# Minibinder interface with a Sphingobacterium MalT-like TPR protein

An arginine stands out in the middle of the binding site, a long, charged side chain among helices rich in alanine, valine and isoleucine. The target is a MalT-like TPR region domain-containing protein from Sphingobacterium, possibly a single domain of it, and the binder is a 69-residue minibinder. All structures and binding effects described here come from computation rather than experiment.

Target sequence: MGDSCMRHVEEHWQTLTLSANGAFEKGDWQQAMSLYNDALYRAEVLNDHIGDCVRLKIPFIQVFLISCNNLASMYQQLGKDDEGENMLKRSIHYLFHLIRRKQIDFVEIQSDLRAAIANYASFVQQSDEGDAKRRHLVEMVNEQLLENDLITTDQ

Starting binder sequence: MSISALLNMSPEELVKIAKKAMKKDPDIDEDLKKQAEKVIAEIEDDDDDDDSSDTKVLLLFLLLLMILN

Backbone model:
């Protein structure tokens, strides 16, 4: 994809996100959901062209995480907490997928990974099962770190 | 303290928060406290900016999610 096209995708993501935020603030949930989904699609296009994003310094991971978090907030607003939770958990698995595939070095993604983890932890903290879900999250992240050789088993 | 506030903290600030929390709360699980003390010691002894250093900060962040509730 050409550099001008990549810049247009990023700009379109920004426009859609701002419009969705406006609809959300007005309580127009159907329009907000539609616009946030359109923004997520643009974020996914950027994430299909990682090499171009790195070269052009397009923050494709941050863009994707913002879109996932916005949709999770929409799901929560609609009483669909399980869908919001799943969206945020998928975002964490996606970041580990990038690490496992060597698409991004851990040192370059570690702050985004902490943000994705924090987004999930904050989301589930509002439920009665929050403490158990946070424990399971920490267990899952430790498993992923081990599977990607970022930690060692210490007995 | 909010989870997002932890994201804005330096490794040194995270260490201070962890030490304070463990000293203040006697009911913290002993294995969790032992793990946190080990990671803190590794962070304080490590001047290297490689993947190992970033991994230790992430581990401390995860432990704080467990400790701070």
């Amino acid at each position: 994809m050409g550099d001008s096209c990549m810049r247009h995708v990023e700009e379109h993501w920004q426009t859609l996100t701002l419009s969705a935020n406006g609809a959300f603030e007005k309580g127009d949930w159907q329009q907000a959901m539609s616009l946030y989904n359109d923004a997520l699609y643009r974020a996914e296009v950027l994430n299909d062209h990682i090499g171009d994003c790195v070269r052009l310094k397009i923050p494709f991971i941050q863009v994707f995480l913002i879109s996932c978090n916005n949709l999770a907030s929409m799901y929560q607003q609609l009483g669909k907490d399980d869908e919001g939770e799943n969206m945020l958990k998928r975002s964490i698995h996606y970041l580990f997928h990038l690490i496992r595939r060597k698409q991004i070095d851990f040192v370059e993604i570690q702050s985004d990974l902490r943000a994705a983890i924090a987004n999930y932890a904050s989301f589930v903290q509002q439920s009665d099962e929050g403490d158990a879900k946070r424990r399971h999250l920490v267990e899952m992240v430790n498993e992923q770190l081990l599977e990607n050789d970022l930690i060692t088993t210490d007995q | 303290m909010s989870i997002s506030a932890l994201l804005n903290m330096s490794p040194e600030e995270l260490v201070k928060i962890a030490k304070k929390a463990m000293k203040k709360d006697p009911d913290i699980d002993e294995d969790l406290k032992k793990q946190a003390e080990k990671v803190i010691a590794e962070i304080e002894d490590d001047d290297d900016d490689d993947d190992s250093s970033d991994t230790k900060v992430l581990l401390l962040f995860l432990l704080l999610l467990m400790i701070l509730n």

That arginine is Arg114, and the binder meets the site mainly through its helices 1 and 4. Residues numbered above 100 belong to the target, and all others named here belong to the binder. Each candidate is made from the reference, the best design so far, and compared with it.

## Helix 4 and the N-terminal contact

The first candidate combines p.Phe61Tyr and p.Leu68Thr. Phe61, in helix 4, packs against target Arg114 and Ile117, while Leu68 lies in a loop with no stable target contact. Predicted affinity is far lower, and the model cannot place the binder with confidence. The added hydroxyl may suit the nonpolar surface of Ile117 poorly, although the two substitutions are not separated.

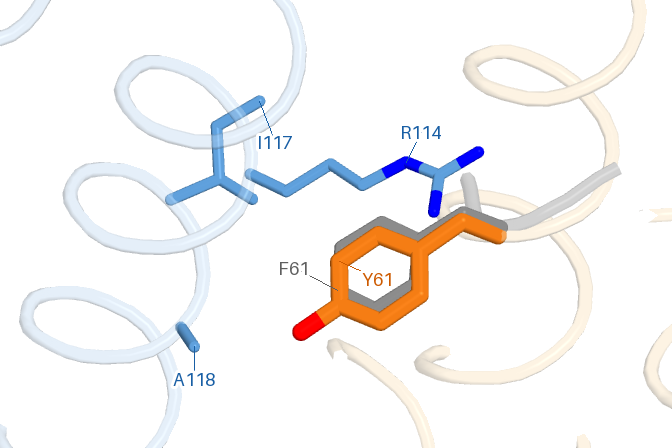
p.Phe61Tyr beside Arg114, Ile117 and Ala118, with the old side chain in gray, the new one in orange and target residues in blue. Dashes in these pictures mark polar contacts in a single prediction; the text counts only contacts that most of the models share.

Next come p.Asp51Ser and p.Leu65Tyr, both in helix 4. Asp51 only grazes target Phe106 and Val107, and Leu65 has a backbone hydrogen bond to Arg134. This is a much poorer predicted binder, with no reliable pose. Tyrosine's bulk is a possible cause, but the pair alone cannot establish that.

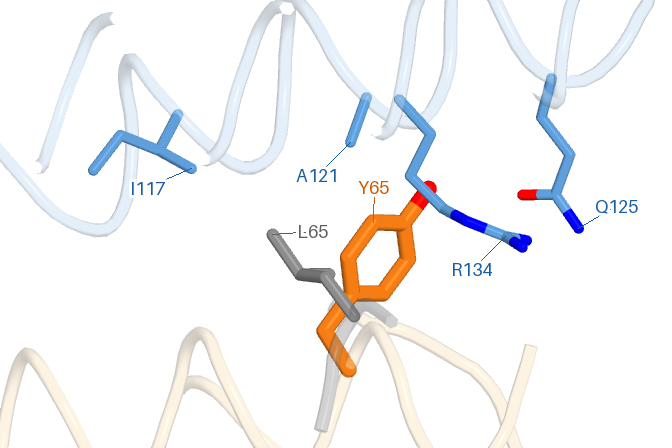
p.Leu65Tyr with target Ile117, Ala121, Gln125 and Arg134.

The same two positions, with the same starting contacts, take p.Asp51Ala and p.Leu65Met. The pair is predicted to impair binding. Ala51 still only grazes the target, Met65 packs on Ile117 without the Arg134 hydrogen bond, and binder Lys38 loses its salt bridge to Asp154. The new packing may not make up for those losses.

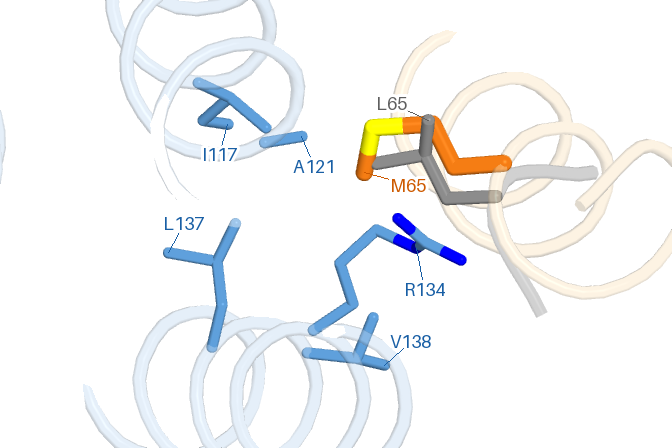
p.Leu65Met with target Ile117, Arg134 and Val138.

Another candidate pairs p.Ile3Val with p.Asp54Asn. Ile3, in helix 1, rests on target Ala118 and Ala121, and Asp54, in helix 4, on Phe106 and Gln110. Predicted affinity is lower. Val3 keeps both alanines and Asp51 gains a hydrogen bond to the Val107 backbone, but Asn54 loses Phe106 and Leu7 loses Ala118. Thinner packing at both patches may be responsible.

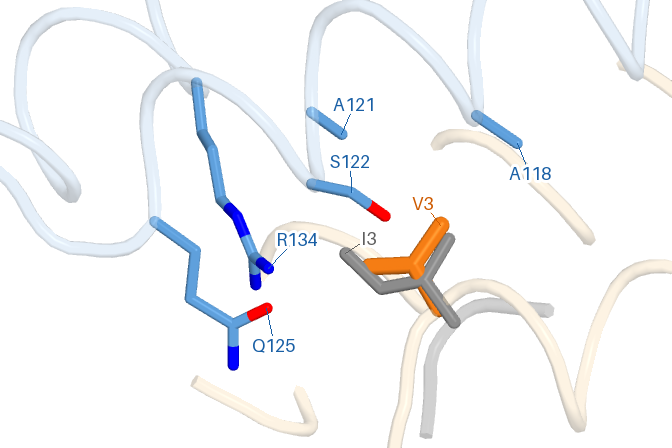
p.Ile3Val with target Ala118, Ala121 and Ser122.

On its own, p.Leu65Tyr replaces the leucine whose backbone bonds to target Arg134. By the model, this candidate is far less likely to bind, and its placement is uncertain. Tyrosine alone is therefore enough to explain the earlier result with Ser51. Its rigid ring probably needs more room than this position offers.

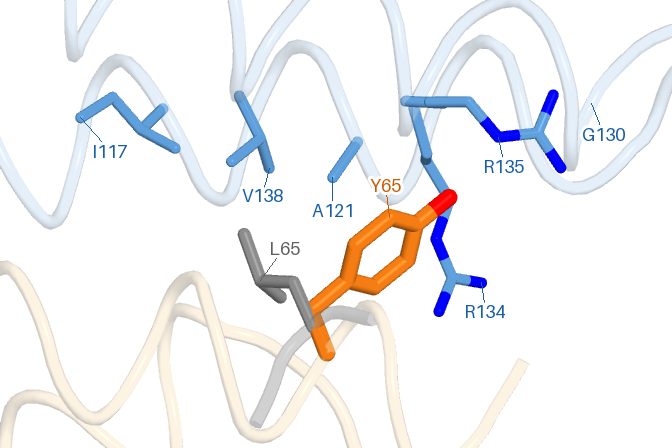
p.Leu65Tyr laid onto the reference's pose, with target Ile117, Ala121, Arg134 and Val138.

## The C-terminal end and the Phe106 patch

At the end of helix 4, p.Met66Leu changes a residue that lies against target Arg135 and Val138. Predicted affinity is higher, and this candidate becomes the reference. Leu66 keeps both contacts and adds Arg134, while Lys38 trades its Asp154 salt bridge for packing on Gln155. Branched, less flexible leucine probably fits better against the valine and the hydrocarbon stems of the arginines.

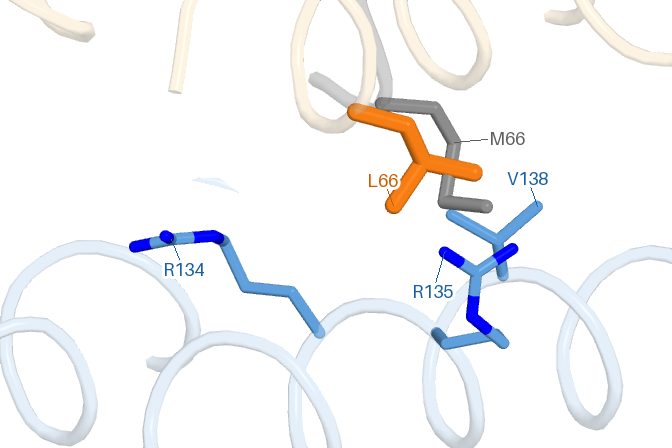
p.Met66Leu with target Arg134, Arg135 and Val138.

Two peripheral residues change with p.Thr55Glu and p.Asn69Ser. Thr55, in helix 4, brushes target Phe106, Leu150 and Ile151, and the terminal Asn69 brushes Gln125, Asp131 and Arg134. The result is a poorer predicted binder. Glu55 packs on Phe106 and Leu150, while Ser69 stays marginal and no longer reaches Gln125. A carboxylate beside nonpolar residues may be costly, though either substitution could contribute.

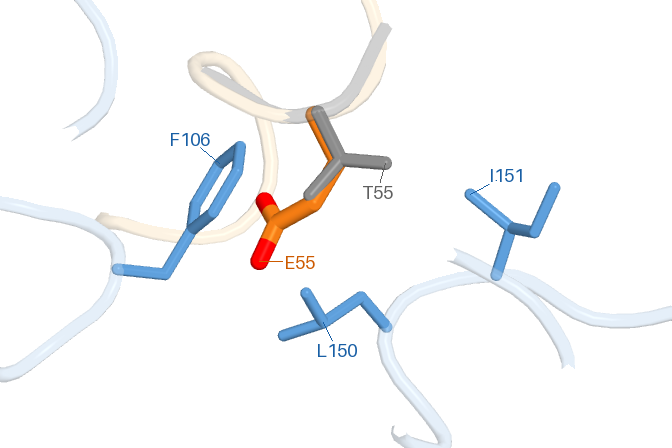
p.Thr55Glu with target Phe106, Leu150 and Ile151.

## The middle of helix 4

Here p.Phe61Met accompanies p.Ile3Val, altering the ring on target Arg114 and Ile117 and the side chain on Ala118 and Ala121. Together they are predicted to impair binding severely, and no dependable pose emerges. Val3 gave a milder decline with Asn54, which casts suspicion on the loss of the flat ring without proving it.

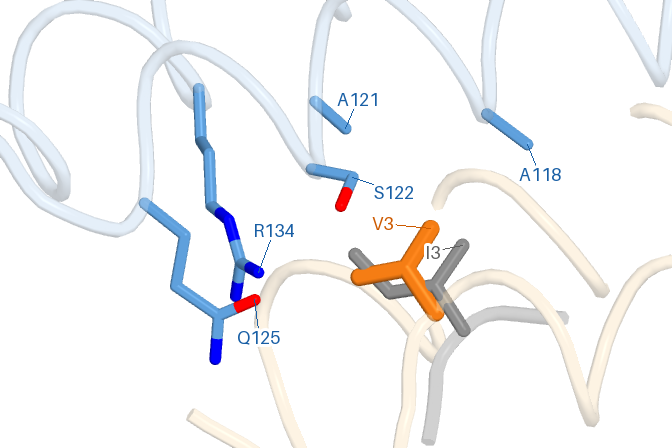
p.Ile3Val with target Ala118, Ala121 and Gln125.

The following candidate carries p.Asp51Val and p.Leu59Phe. In the reference, Asp51 packs on target Val107 and Leu59 on Ile151. Predicted affinity is much lower. Val51 retains Val107, but Phe59 lies against Asn142 instead of Ile151, and Lys38 loses Gln155. The larger ring may fit leucine's space poorly, exchanging a hydrophobic partner for a polar one.

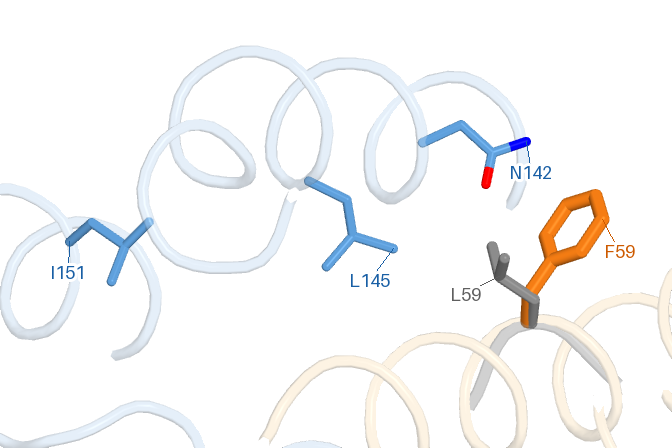
p.Leu59Phe with target Asn142, Leu145 and Ile151.

The single substitution p.Leu62Asp alters a side chain nestled among target Ile117, Val138 and Val141. The model rates this candidate far less likely to bind and finds no convincing placement. Burying a carboxylate here would probably strip away its water without supplying a polar partner, while also giving up leucine's packing.

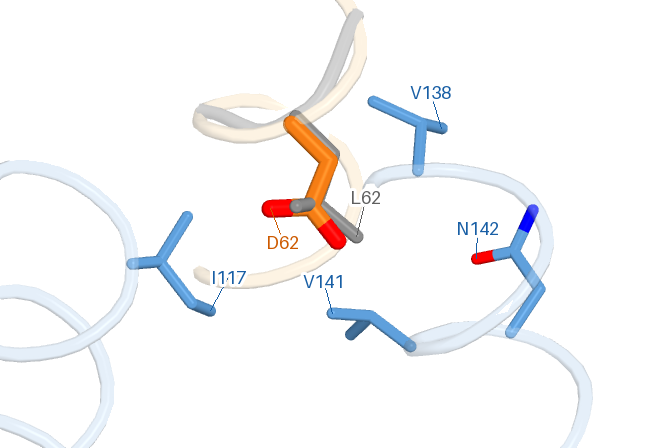
p.Leu62Asp with target Ile117, Val138, Val141 and Asn142.

With p.Phe61Gln alone, an amide replaces the ring that covers target Arg114 and Ile117. It makes a much poorer predicted binder. Gln61 hydrogen-bonds to Arg114, and Asp54 gains hydrogen bonds to Gln110 and Arg114. However, the Ile117 packing disappears, Leu7 loses Arg114 and Ala115, and Lys38 loses Gln155. The polar bonds apparently cannot replace the nonpolar contact.

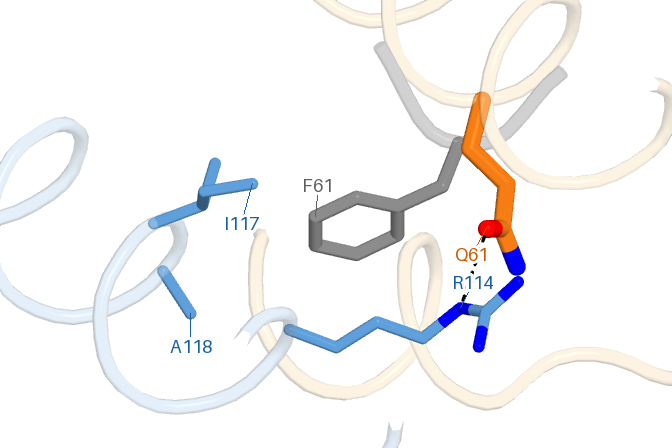
p.Phe61Gln with target Arg114, Ile117 and Ala118.

## Helix 1

Within helix 1, p.Ser4Gln is combined with p.Leu7Ala. Ser4 has no consistent target contact, whereas Leu7 lies across Arg114, Ala115 and Ala118. The pair is predicted to improve binding and joins Leu66 in the reference. Gln4 packs on Ala118 and hydrogen-bonds to Asn119, while Ala7 keeps only Arg114. That arginine also gains a backbone hydrogen bond with Met9, and Leu65 now packs on Arg134. Glutamine's reach and alanine's small size may together seat the helix better, but neither is tested alone.

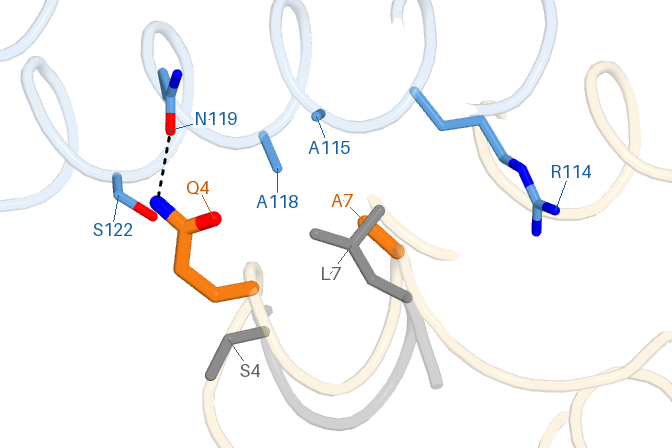
p.Leu7Ala and p.Ser4Gln with target Arg114, Ala115, Ala118 and Asn119.

The same helix then receives p.Ile3Leu and p.Ala7Glu, where Ile3 contacts target Ala118 and Ala121 and Ala7 contacts Arg114. Predicted affinity falls sharply. Leu3 keeps only Ala121. Glu7 packs on Arg114 and Ala115 and has a backbone hydrogen bond to the arginine, but no salt bridge. Despite new hydrogen bonds from Gln4 and Asp54, helix 4 loses packing on Val107, Gln110 and Arg134, suggesting that the whole binder shifts unfavorably.

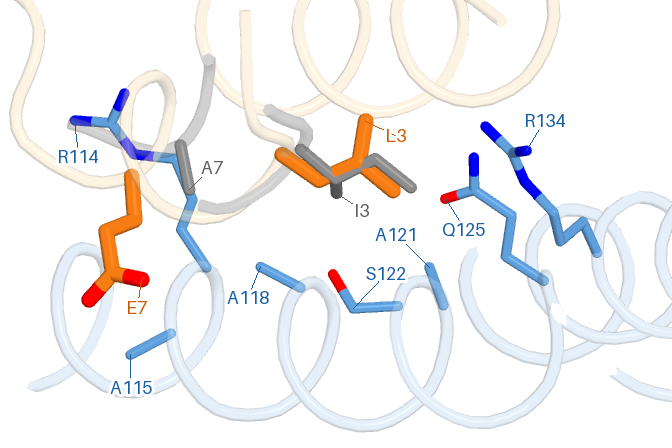
p.Ile3Leu and p.Ala7Glu with target Arg114, Ala115, Ala118 and Ala121.

## Along the face of helix 4

Two leucines change in p.Leu62Ile and p.Leu66Tyr. Leu62 contacts target Ile117, Val138 and Val141, and Leu66 contacts Arg134, Arg135 and Val138. This candidate is far less likely to bind, by the model. Ile62 loses Ile117, and both Tyr66 and Leu65 lose their packing on Arg134, although Leu59 gains Leu145. Isomeric isoleucine is as hydrophobic as leucine, so its shape or the bulk of tyrosine may be the problem.

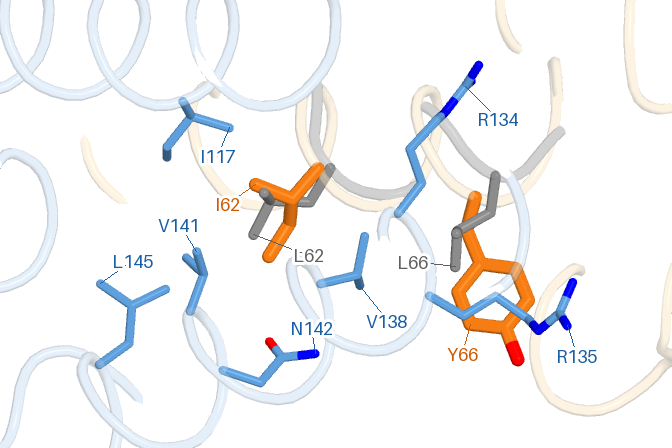
p.Leu62Ile and p.Leu66Tyr with target Ile117, Arg134, Val138 and Val141.

At the other end of the helix, p.Asp51Met and p.Asp54Leu replace aspartates that touch target Val107 (Asp51) and Phe106 and Gln110 (Asp54). Predicted affinity is essentially unchanged, and the reference stays. Met51 moves to Leu150, Leu54 packs on Val107 and Gln110 but not Phe106, and Gln4 gains a hydrogen bond to Ser122. The larger hydrophobic side chains seem to exchange contacts with no net benefit.

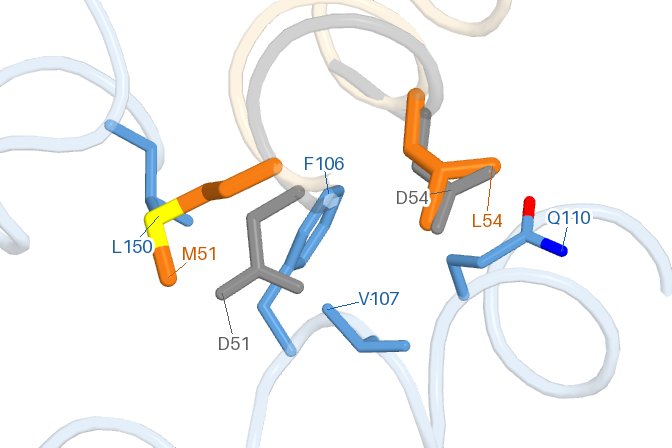
p.Asp54Leu and p.Asp51Met with target Phe106, Val107, Gln110 and Leu150.

A further candidate joins p.Ile3Leu, on target Ala118 and Ala121, to p.Asp54Ala, on Phe106 and Gln110. It is a better predicted binder and takes over as the reference. Leu3 keeps both alanines and adds Ser122, Ala54 keeps its partners, and Asp51 moves from Val107 to Phe106 and Leu150. Met9 and Leu58 lose their Arg114 contacts. Alanine favors helices and removes a charge beside Phe106, which may help, though the credit cannot be divided. Leu3 appears in both directions of outcome, making Glu7 the likelier cause of the earlier decline.

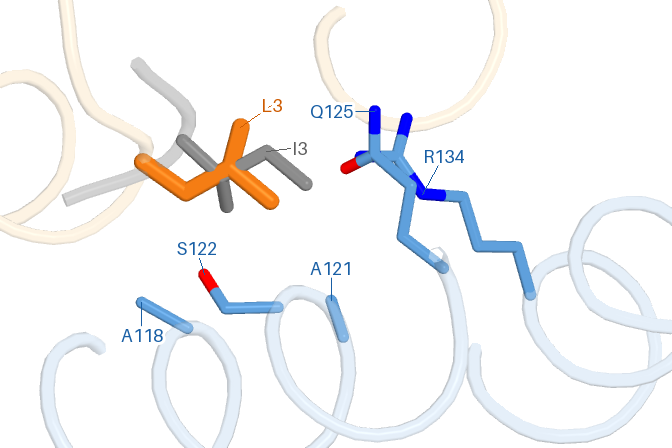
p.Ile3Leu with target Ala118, Ala121 and Ser122.

Then p.Asp51Gln and p.Leu59Met are tried together. Asp51 now rests on target Phe106 and Leu150, and Leu59 on Ile151. The pair is predicted to leave binding about the same and is not carried forward. Gln51 keeps only Leu150, Met59 scarcely reaches Ile151, and Asp50 picks up Val107. This edge of the interface appears to tolerate flexible side chains.

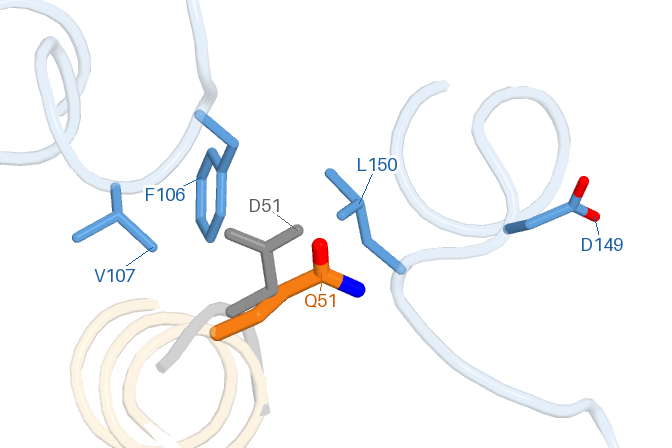
p.Asp51Gln with target Phe106, Val107 and Leu150.

In another pairing, p.Thr55Ile accompanies p.Phe61Gln. Thr55 lightly touches target Phe106, Leu150 and Ile151, and Phe61 packs on Arg114, Ile117 and Ala118. Predicted affinity is lower. Ile55 packs on Phe106 and Leu150, which Asp51 loses. Gln61 packs on Arg114 and hydrogen-bonds to it but leaves Ile117 and Ala118, while Leu3 slides from Ala118 toward Gln125. Losing the ring is again the likely cost. The decline is milder than with Gln61 alone, but the reference differs, so Ile55 cannot be credited.

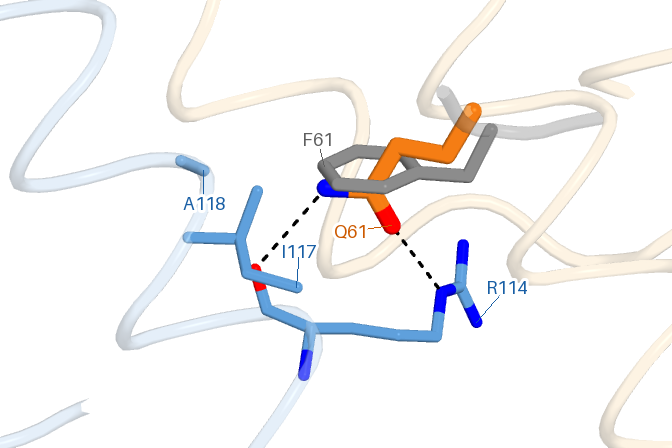
p.Phe61Gln in this pairing, with target Arg114, Ile117 and Ala118.

The substitutions p.Ala7Trp and p.Leu58Asp affect both helices. Ala7 packs on target Arg114 and shares a backbone hydrogen bond with it, while Leu58 lies on Phe106 and Leu145. They are predicted to impair binding greatly, leaving the pose unresolved. Tryptophan may crowd the arginine, and aspartate brings charge to a hydrophobic patch; either could be enough.

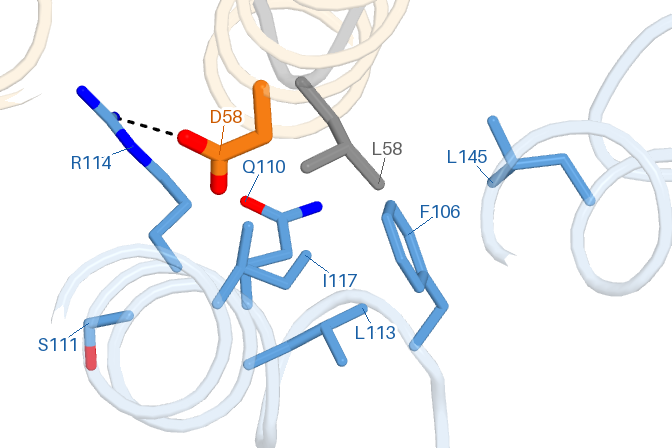
p.Leu58Asp with target Phe106, Leu113, Arg114 and Leu145.

## What the site favors

The best design overall carries p.Ile3Leu, p.Ser4Gln, p.Leu7Ala, p.Asp54Ala and p.Met66Leu. It is a far better predicted binder than the starting design, and its interface is modelled with confidence.

Final binder sequence: MSLQALANMSPEELVKIAKKAMKKDPDIDEDLKKQAEKVIAEIEDDDDDDDSSATKVLLLFLLLLLILN

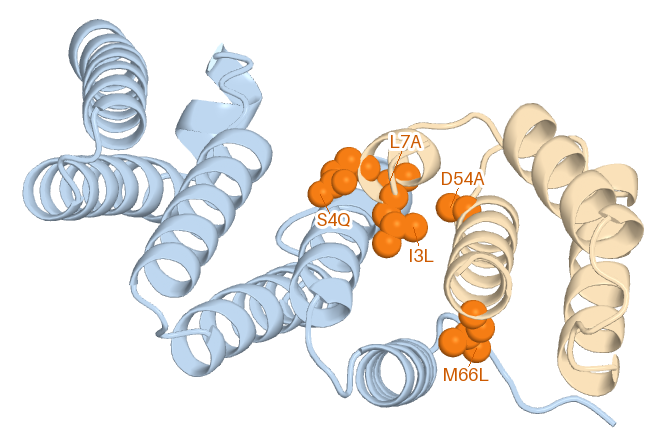
The final complex, with the target in pale blue, the binder in pale orange and side chains that differ from the start as orange spheres.

The predictions favor a well-fitted hydrophobic face on helix 4. Phenylalanine at binder position 61 covers target Arg114, Ile117 and Ala118, and leucine at 62 sits among Ile117, Val138 and Val141. Leucine is also preferred at 65, beside Arg134, and at 66, against Arg135 and Val138. Leu58 on Phe106 and Leu145 and Leu59 on Ile151 extend this face, though their replacements are tested only in pairs.

Around that core, the favored combinations place leucine at 3 over Ala118 and Ala121, glutamine at 4 within hydrogen-bonding reach of Asn119, and small alanines at 7 and 54, against Arg114 and Phe106 respectively. Position 51 appears comparatively tolerant.

The clearest things to avoid, by the model, are aspartate at 62, tyrosine at 65 and glutamine at 61, where hydrogen bonds to Arg114 do not compensate for the ring. Paired substitutions also argue against added charge at 7, 55 or 58 and bulky aromatics at 7, 59 or 66.